# Designing a nanobody against a bacterial DUF5615 domain-containing protein

Target sequence: MEKIKLYIDEDLSDRIAVALRSKGFNVVSAHELDMRGKADKEQLAYATKHGRVLLPRNVKHFVILQREYYEKGMSHNGIVVTDYLPLKELSRRITNFLNVRQRDEIKNSLDWLQNYK

Starting nanobody (VHH), numbered sequentially along the chain: QLQLQESGPGLVKPSETLSLTCTVSGGSIISSGYYWGWIRQPPGKGLEWIGHIIDEIFSYYNPSLENRVTISVDTSKNQFSLKLSSVTAADTAVYYCARGPARITGGYTFSPDYRGQGTLVTVSS

Predicted starting complex, target first:
Amino acid sequence: MEKIKLYIDEDLSDRIAVALRSKGFNVVSAHELDMRGKADKEQLAYATKHGRVLLPRNVKHFVILQREYYEKGMSHNGIVVTDYLPLKELSRRITNFLNVRQRDEIKNSLDWLQNYK
Amino acid sequence: QLQLQESGPGLVKPSETLSLTCTVSGGSIISSGYYWGWIRQPPGKGLEWIGHIIDEIFSYYNPSLENRVTISVDTSKNQFSLKLSSVTAADTAVYYCARGPARITGGYTFSPDYRGQGTLVTVSS
């Protein structure tokens, strides 16, 4: 079973990516990849090209993109959306998500980080 | 503990509108990351998904029913409702309101983690 490789968008602190990597998770952020300011569609395309699950905060826009991808027969490696959370709670929920899910379980799906409290 | 309770008339005349309300207690319908919806079980048949709503904004309906169904939310009362128009005897069923994680897998998947006890609605003249 393939483990999730995570891509965190720019609306989240890059310190979360550093902290998660210190725990042994494969995590990168838009801040670290010079992807700041790119449109949500470009962020999803980048994550997809590099085999990564995208973690963004723009819930409404990514629900729309999920529908668009499905209707057009396009693929992605998974999206897990979140609302604002304090850094400690965000780290805890991402850790729970990464421990519970495998790559093939999230492919072409949109999930909520709230489900991993 | 989260609880869902259906209410509404148990008898509806053919061609009229079936109208049900789900009252949510022990939790809030404005919690993000959940869908709130309706399923039904006609006599002697399996469960049939009617539709659901996510974040008060995104409505998804069973294609076989979509022209007759509306799901709406009243956040001030912590309630959501079902209206099914132009009913026939085929709409006789036990109706359940439900909640589940708002996970979208390819198409639309309805997998509730809580549902009500159900209310029988009979369509009869």
């Amino acid at each position: 079973m393939e483990k999730i490789k995570l891509y965190i968008d720019e609306d989240l602190s890059d310190r979360i990516a550093v902290a998660l990597r210190s725990k042994g998770f494969n995590v990168v952020s838009a801040h670290e990849l010079d992807m700041r300011g790119k449109a949500d569609k470009e962020q999803l395309a980048y994550a997809t090209k590099h085999g990564r699950v995208l973690l963004p905060r723009n819930v409404k826009h990514f629900v729309i993109l999920q529908r668009e991808y499905y209707e057009k027969g396009m693929s992605h490696n998974g999206i897990v959306v979140t609302d604002y959370l304090p850094l400690k709670e965000l780290s805890r929920r991402i850790t729970n998500f990464l421990n519970v899910r495998q790559r093939d379980e999230i492919k072409n799906s949109l999930d909520w980080l709230q489900n991993y409290k | 503990q989260l609880q869902l309770q259906e209410s509404g008339p148990g008898l509806v005349k053919p061609s009229e509108t079936l109208s049900l309300t789900c009252t949510v207690s022990g939790g809030s319908i404005i919690s993000s990351g959940y869908y709130w919806g309706w399923i039904r079980q006609p006599p002697g048949k399996g469960l049939e998904w009617i539709g659901h709503i996510i974040d008060e904004i995104f409505s998804y309906y069973n294609p076989s029913l979509e022209n007759r169904v509306t799901i709406s939310v009243d956040t001030s009362k912590n309630q959501f409702s079902l209206k099914l128009s132009s009913v026939t005897a085929a709409d006789t069923a036990v109706y359940y309101c439900a909640r589940g994680p708002a996970r979208i897998t390819g198409g639309y998947t309805f997998s509730p983690d809580y549902r009500g006890q159900g209310t029988l609605v009979t369509v009869s003249s």

All structures and binding outcomes here are computed predictions, and none has been checked by experiment.

## Contacts across the three binding loops

Problem: What does p.Gly33Ser do in the binder's CDR1 loop?

Solution: Predicted binding is weaker. Gly33 only grazes target Trp112, Gln114 and Asn115, and with serine the binder has no reliably modelled position. Glycine may be needed for its small size or backbone freedom. The starting design remains the template, the best design so far.

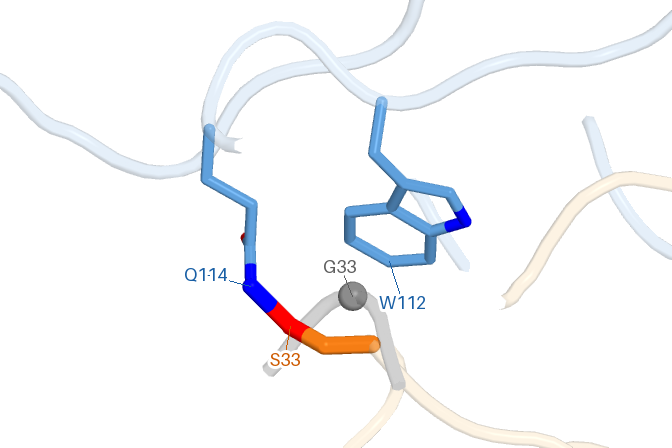
Close-up of p.Gly33Ser, with the old residue gray, the new side chain orange, and target Trp112 and Gln114 blue. These views use one predicted model apiece and draw its polar contacts as dashes; only those that persist from model to model count as bonds in the text.

Problem: Does p.Arg103Lys, an exchange of positive residues in CDR3, matter?

Solution: Predicted binding is essentially unchanged. Arginine rests against target Asp111, near the like charge of target Arg101. Lysine keeps the Asp111 contact, meets target Ser109 and hydrogen-bonds to the backbone of target Glu105. These additions bring no clear benefit, so the template keeps arginine.

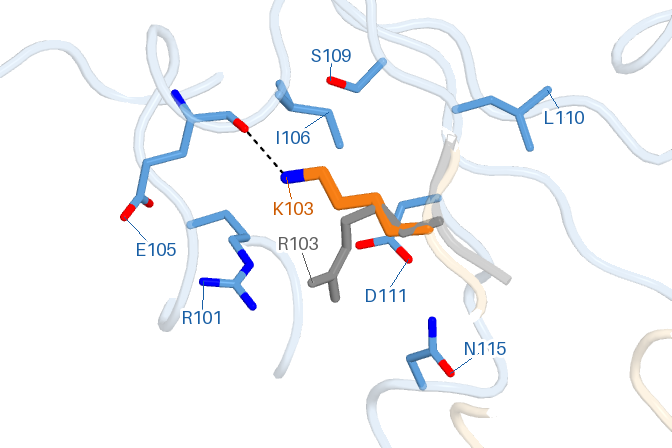
The change p.Arg103Lys with target Arg101, Glu105, Ser109 and Asp111.

Problem: What follows when p.Tyr60Phe removes a hydroxyl group from CDR2?

Solution: The mutant outperforms the template in silico and replaces it. Neither ring contacts the target consistently, so local contacts do not explain the gain. Elsewhere, backbone hydrogen bonds appear from binder Ala102 to target Asn115 and from binder Gly106 to target Tyr70, suggesting an indirect effect.

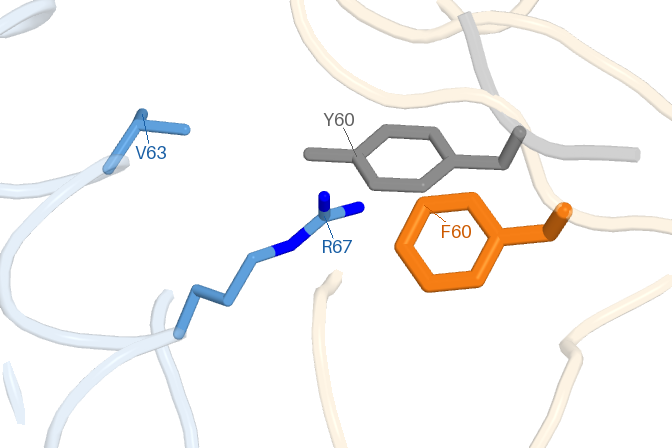
The change p.Tyr60Phe with target Val63 and Arg67.

Problem: How does CDR3 respond to the long side chain of p.Gly106Arg?

Solution: The change is predicted to boost binding and joins the template. Glycine offers a backbone hydrogen bond to target Tyr70. Arginine instead lies against target Tyr70 and Asn108 and hydrogen-bonds to the backbone of target Met74. Its reach probably lets it cover surface that glycine leaves bare. Binder Phe60 also meets target Tyr70, while binder Tyr34 leaves target Gln114.

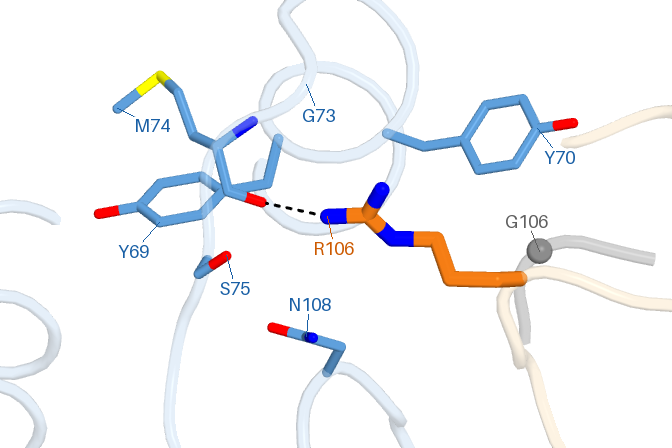
The change p.Gly106Arg with target Tyr70, Met74 and Asn108.

## Around the target's Lys60 helix and Gln114

Problem: What is the effect of placing a negative charge in CDR2 with p.Ile57Glu?

Solution: Predicted binding is reduced, and the template stands. Isoleucine nestles against target Val63, Ile64 and Arg67, with a backbone hydrogen bond to Arg67. Glutamate trades these for a salt bridge to target Lys60. Binder Ser32, Ser59 and Ile104 gain contacts, while Phe58 and Phe60 lose some. In this setting, the charge pair apparently does not repay the lost nonpolar packing.

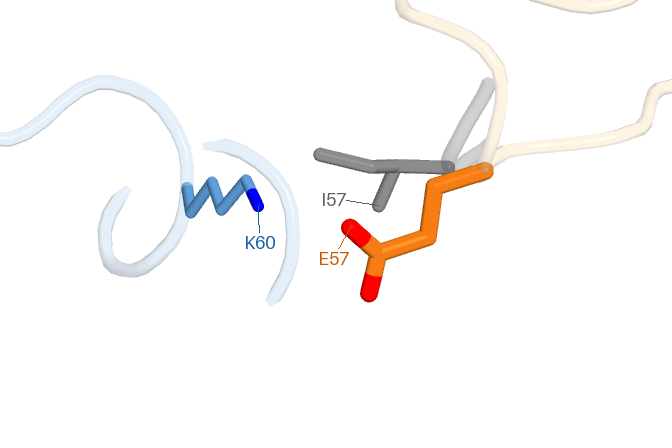
The change p.Ile57Glu with target Lys60, the old binder overlaid on the new pose.

Problem: How does a ring in CDR1, from p.Gly33His, fare?

Solution: It underperforms badly in silico and is dropped. Histidine presses against target Trp112 and Gln114, which glycine only brushes. Neighbouring binder Ser32 loses its hydrogen bonds to both, gaining a backbone bond to Trp112 instead. As with serine, a side chain here may disturb the loop's fit.

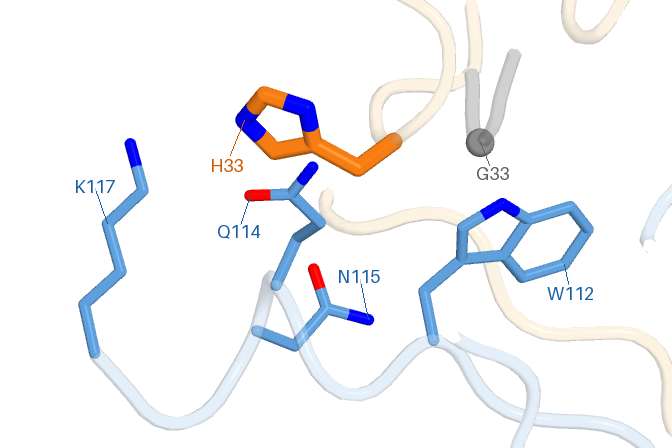
The change p.Gly33His with target Trp112, Gln114, Asn115 and Lys117.

Problem: What comes of p.Ile29Val + p.Asp55Leu + p.Arg106Gly, one change in each loop?

Solution: The combination is predicted to diminish binding and is not kept. Binder position 29 has no lasting target contact either way. Leu55 settles against target Val59 and Lys60, where aspartate hardly reaches the surface. Gly106 gives up arginine's hold on target Tyr70, Met74 and Asn108, and CDR2 loses contacts with target Arg67 and Tyr70. Removing Arg106 is a plausible cause, but this mutant does not separate the changes.

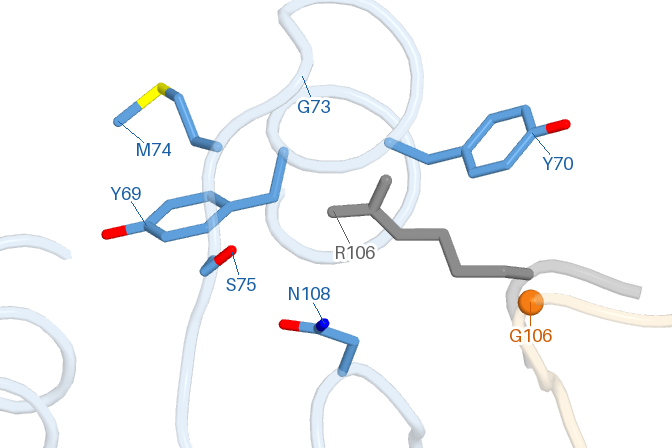
The change p.Arg106Gly with target Tyr70, Met74 and Asn108.

Problem: How does p.Ile57Glu + p.Arg106Gly + p.Tyr108Gly, spanning CDR2 and CDR3, compare with the template?

Solution: Predicted binding is far weaker, so the template stays. No dependable complex emerges. In the template, Ile57 covers target Val63, Ile64 and Arg67, Arg106 reaches target Tyr70 and Asn108, and binder Tyr108 makes no stable contact. Disrupting two patches while adding flexible glycines may be too much, though no single change can be blamed.

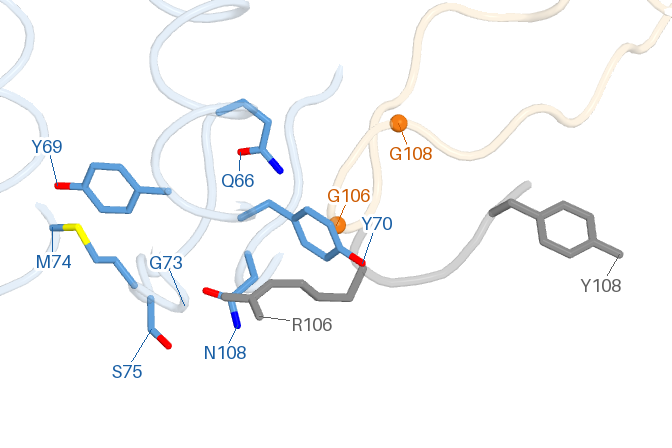
The changes p.Arg106Gly + p.Tyr108Gly with target Gln66, Tyr70, Met74 and Asn108.

Problem: What happens when p.Gly33Glu puts an acid in CDR1?

Solution: The change is predicted to be very harmful and is discarded. Glycine's faint contact with target Trp112 and Gln114 gives way to a binder that cannot be placed with confidence. Small polar, aromatic and acidic replacements all underperform, which points to a need for glycine itself.

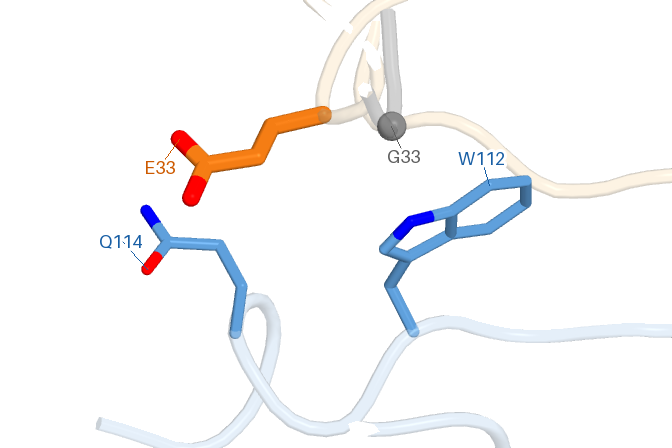
The change p.Gly33Glu with target Trp112 and Gln114.

## CDR3 along the target strand

Problem: How much does side-chain branching matter in p.Ile104Leu?

Solution: Predicted binding is greatly reduced, and isoleucine stays. Ile104 fits against target Gln66, Leu110 and Trp112, and its backbone hydrogen-bonds to that of Leu110. With leucine, no convincing bound arrangement is found. The two are isomers, so shape is the likely issue: isoleucine branches next to the backbone, which favors an extended, strand-like conformation.

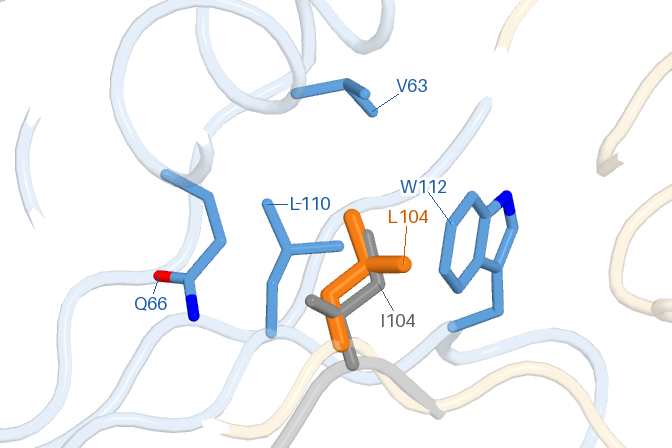
The change p.Ile104Leu with target Val63, Gln66, Leu110 and Trp112.

Problem: What does p.Arg103Tyr do by replacing a charge with an aromatic ring?

Solution: It is predicted to be harmless, without a clear gain, and is not adopted. Arginine's salt bridge to target Asp111 goes, as does its possible repulsion from target Arg101. Tyrosine leans on target Ser109 and Asp111, hydrogen-bonding to Ser109 and the backbone of target Glu105. Together with the lysine result, this suggests a tolerant position.

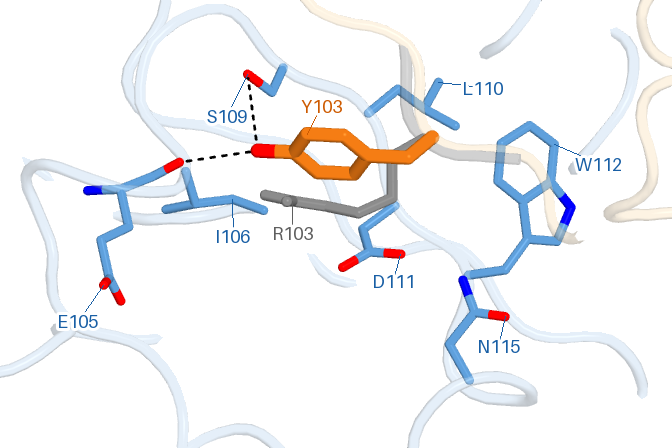
The change p.Arg103Tyr with target Glu105, Ser109 and Asp111.

Problem: How does the longer, charged side chain of p.Ala102Lys perform?

Solution: This mutant underperforms in silico and is set aside. Like alanine, lysine touches target Trp112 and makes a backbone hydrogen bond to target Asn115. However, binder Ser32 loses its hydrogen bonds to target Trp112 and Gln114, and contacts along the target's Lys60 helix rearrange. The extra bulk may shift the binder's seating.

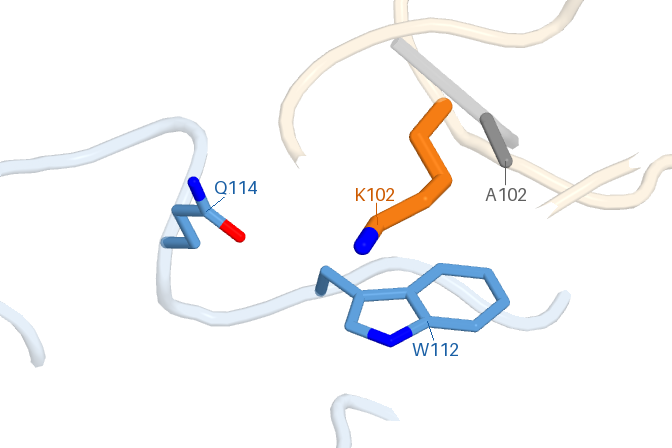
The change p.Ala102Lys with target Trp112 and Gln114.

Problem: What about p.Ile104Met, which supplies an unbranched nonpolar side chain?

Solution: Predicted binding is much weaker, so Ile104 remains. Methionine retains isoleucine's contacts, adding target Val63 and a backbone hydrogen bond to target Gln66. Yet binder Ile57, Phe60 and Arg106 lose links to target Arg67, Tyr70 and Asn108, respectively. Isoleucine's shape may position the wider interface in a way neither methionine nor leucine reproduces.

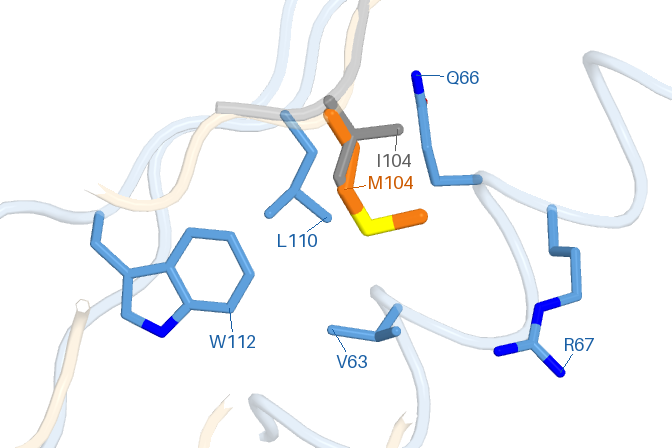
The change p.Ile104Met with target Val63, Gln66, Leu110 and Trp112.

Problem: What results from the large aromatic side chain of p.Ala102Trp?

Solution: It is predicted to diminish binding sharply, and alanine is retained. Ala102 sits directly against target Trp112, whereas the tryptophan mutant yields no trustworthy complex. Since lysine also underperforms, space here is probably limited.

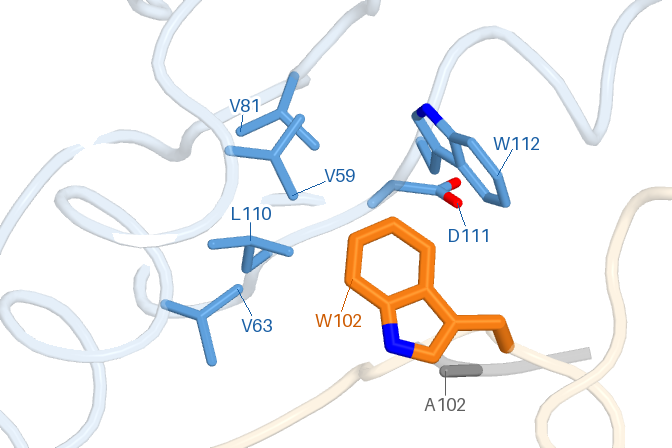
The change p.Ala102Trp with target Val59, Val63, Leu110 and Trp112.

## CDR2 beside the target helix

Problem: What does p.Asp55Leu do on its own in CDR2?

Solution: Predicted binding is improved, and the mutant becomes the template. Both residues merely skim target Val59, Val63 and Trp112, with leucine also brushing target Lys60, so direct contacts explain little. Removing a charge beside mostly nonpolar surface may help. Binder Tyr34 gains packing and a hydrogen bond with target Gln114, while binder Ser32, Phe60 and Arg106 lose some contact. The earlier setback involving Leu55 therefore probably arises from its companion changes or their combination.

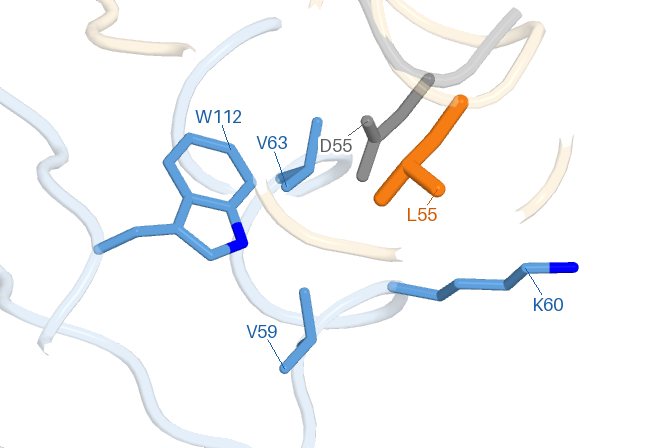
The change p.Asp55Leu with target Val59, Lys60, Val63 and Trp112.

Problem: How does p.Tyr35Ala + p.Ile57Glu + p.Ser59Thr, across CDR1 and CDR2, fare?

Solution: Predicted binding is stronger, and all three changes enter the template. Binder position 35 has no persistent target contact before or after. Glu57 exchanges isoleucine's helix packing and backbone hydrogen bond to target Arg67 for a salt bridge with target Lys60. Thr59 makes a backbone bond to Arg67 that the template's serine lacks. Binder Phe58 moves from target Gln66, Arg67 and Tyr70 onto Val63 and Ile64, and binder Ser32 bonds to target Asp83.

Phe58 may thus cover the surface that Ile57 vacates. Glu57 alone underperforms on an earlier template, so its value seems to depend on context, and no one change can take the credit.

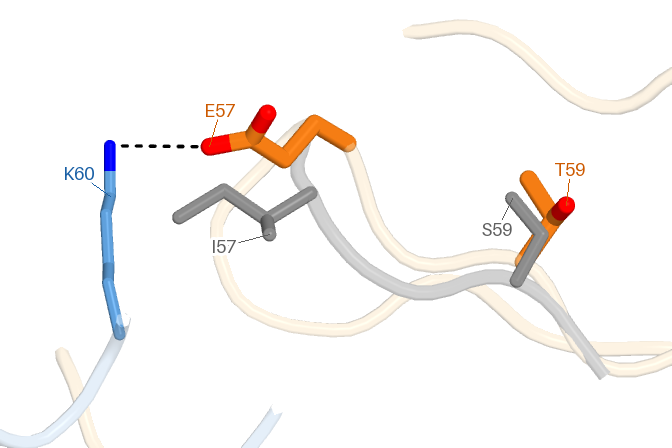
The changes p.Ile57Glu + p.Ser59Thr with target Lys60, the old binder overlaid on the new pose.

## The whole interface

The best design carries p.Tyr35Ala + p.Asp55Leu + p.Ile57Glu + p.Ser59Thr + p.Tyr60Phe + p.Gly106Arg. It far outperforms the starting nanobody in silico, with a confidently predicted interface.

Final sequence: QLQLQESGPGLVKPSETLSLTCTVSGGSIISSGYAWGWIRQPPGKGLEWIGHIILEEFTFYNPSLENRVTISVDTSKNQFSLKLSSVTAADTAVYYCARGPARITRGYTFSPDYRGQGTLVTVSS

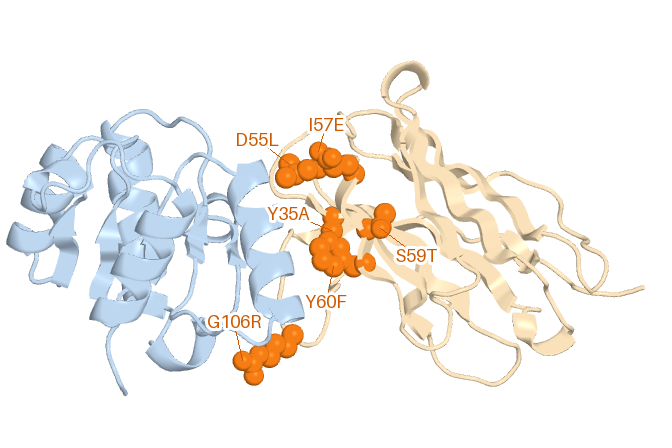
The final complex, with the target pale blue, the binder pale orange and side chains that differ from the start as orange spheres.

In CDR3, the predictions favor a small Ala102 against target Trp112, a branched Ile104 pairing its backbone with target Leu110, and a long Arg106 reaching target Tyr70 and Asn108. Binder position 103 accepts arginine, lysine or tyrosine about equally. In CDR1, they favor Gly33, flanked by polar Ser32 bonding to target Asp83 and Trp112 and by Tyr34 bonding to target Gln114.

In CDR2, the favored design is largely nonpolar: Ile54 and Leu55 meet target Trp112, Phe58 covers target Val63 and Ile64, and Phe60 rests on target Arg67. The Glu57 salt bridge to target Lys60 is favored only in the design that also carries Ala35, Leu55 and Thr59.

The predictions argue against giving binder position 33 a side chain, enlarging Ala102, returning Arg106 to glycine, or replacing Ile104 even with a similar residue. Extra contacts at one position are a poor guide to predicted binding when the rest of the interface loosens.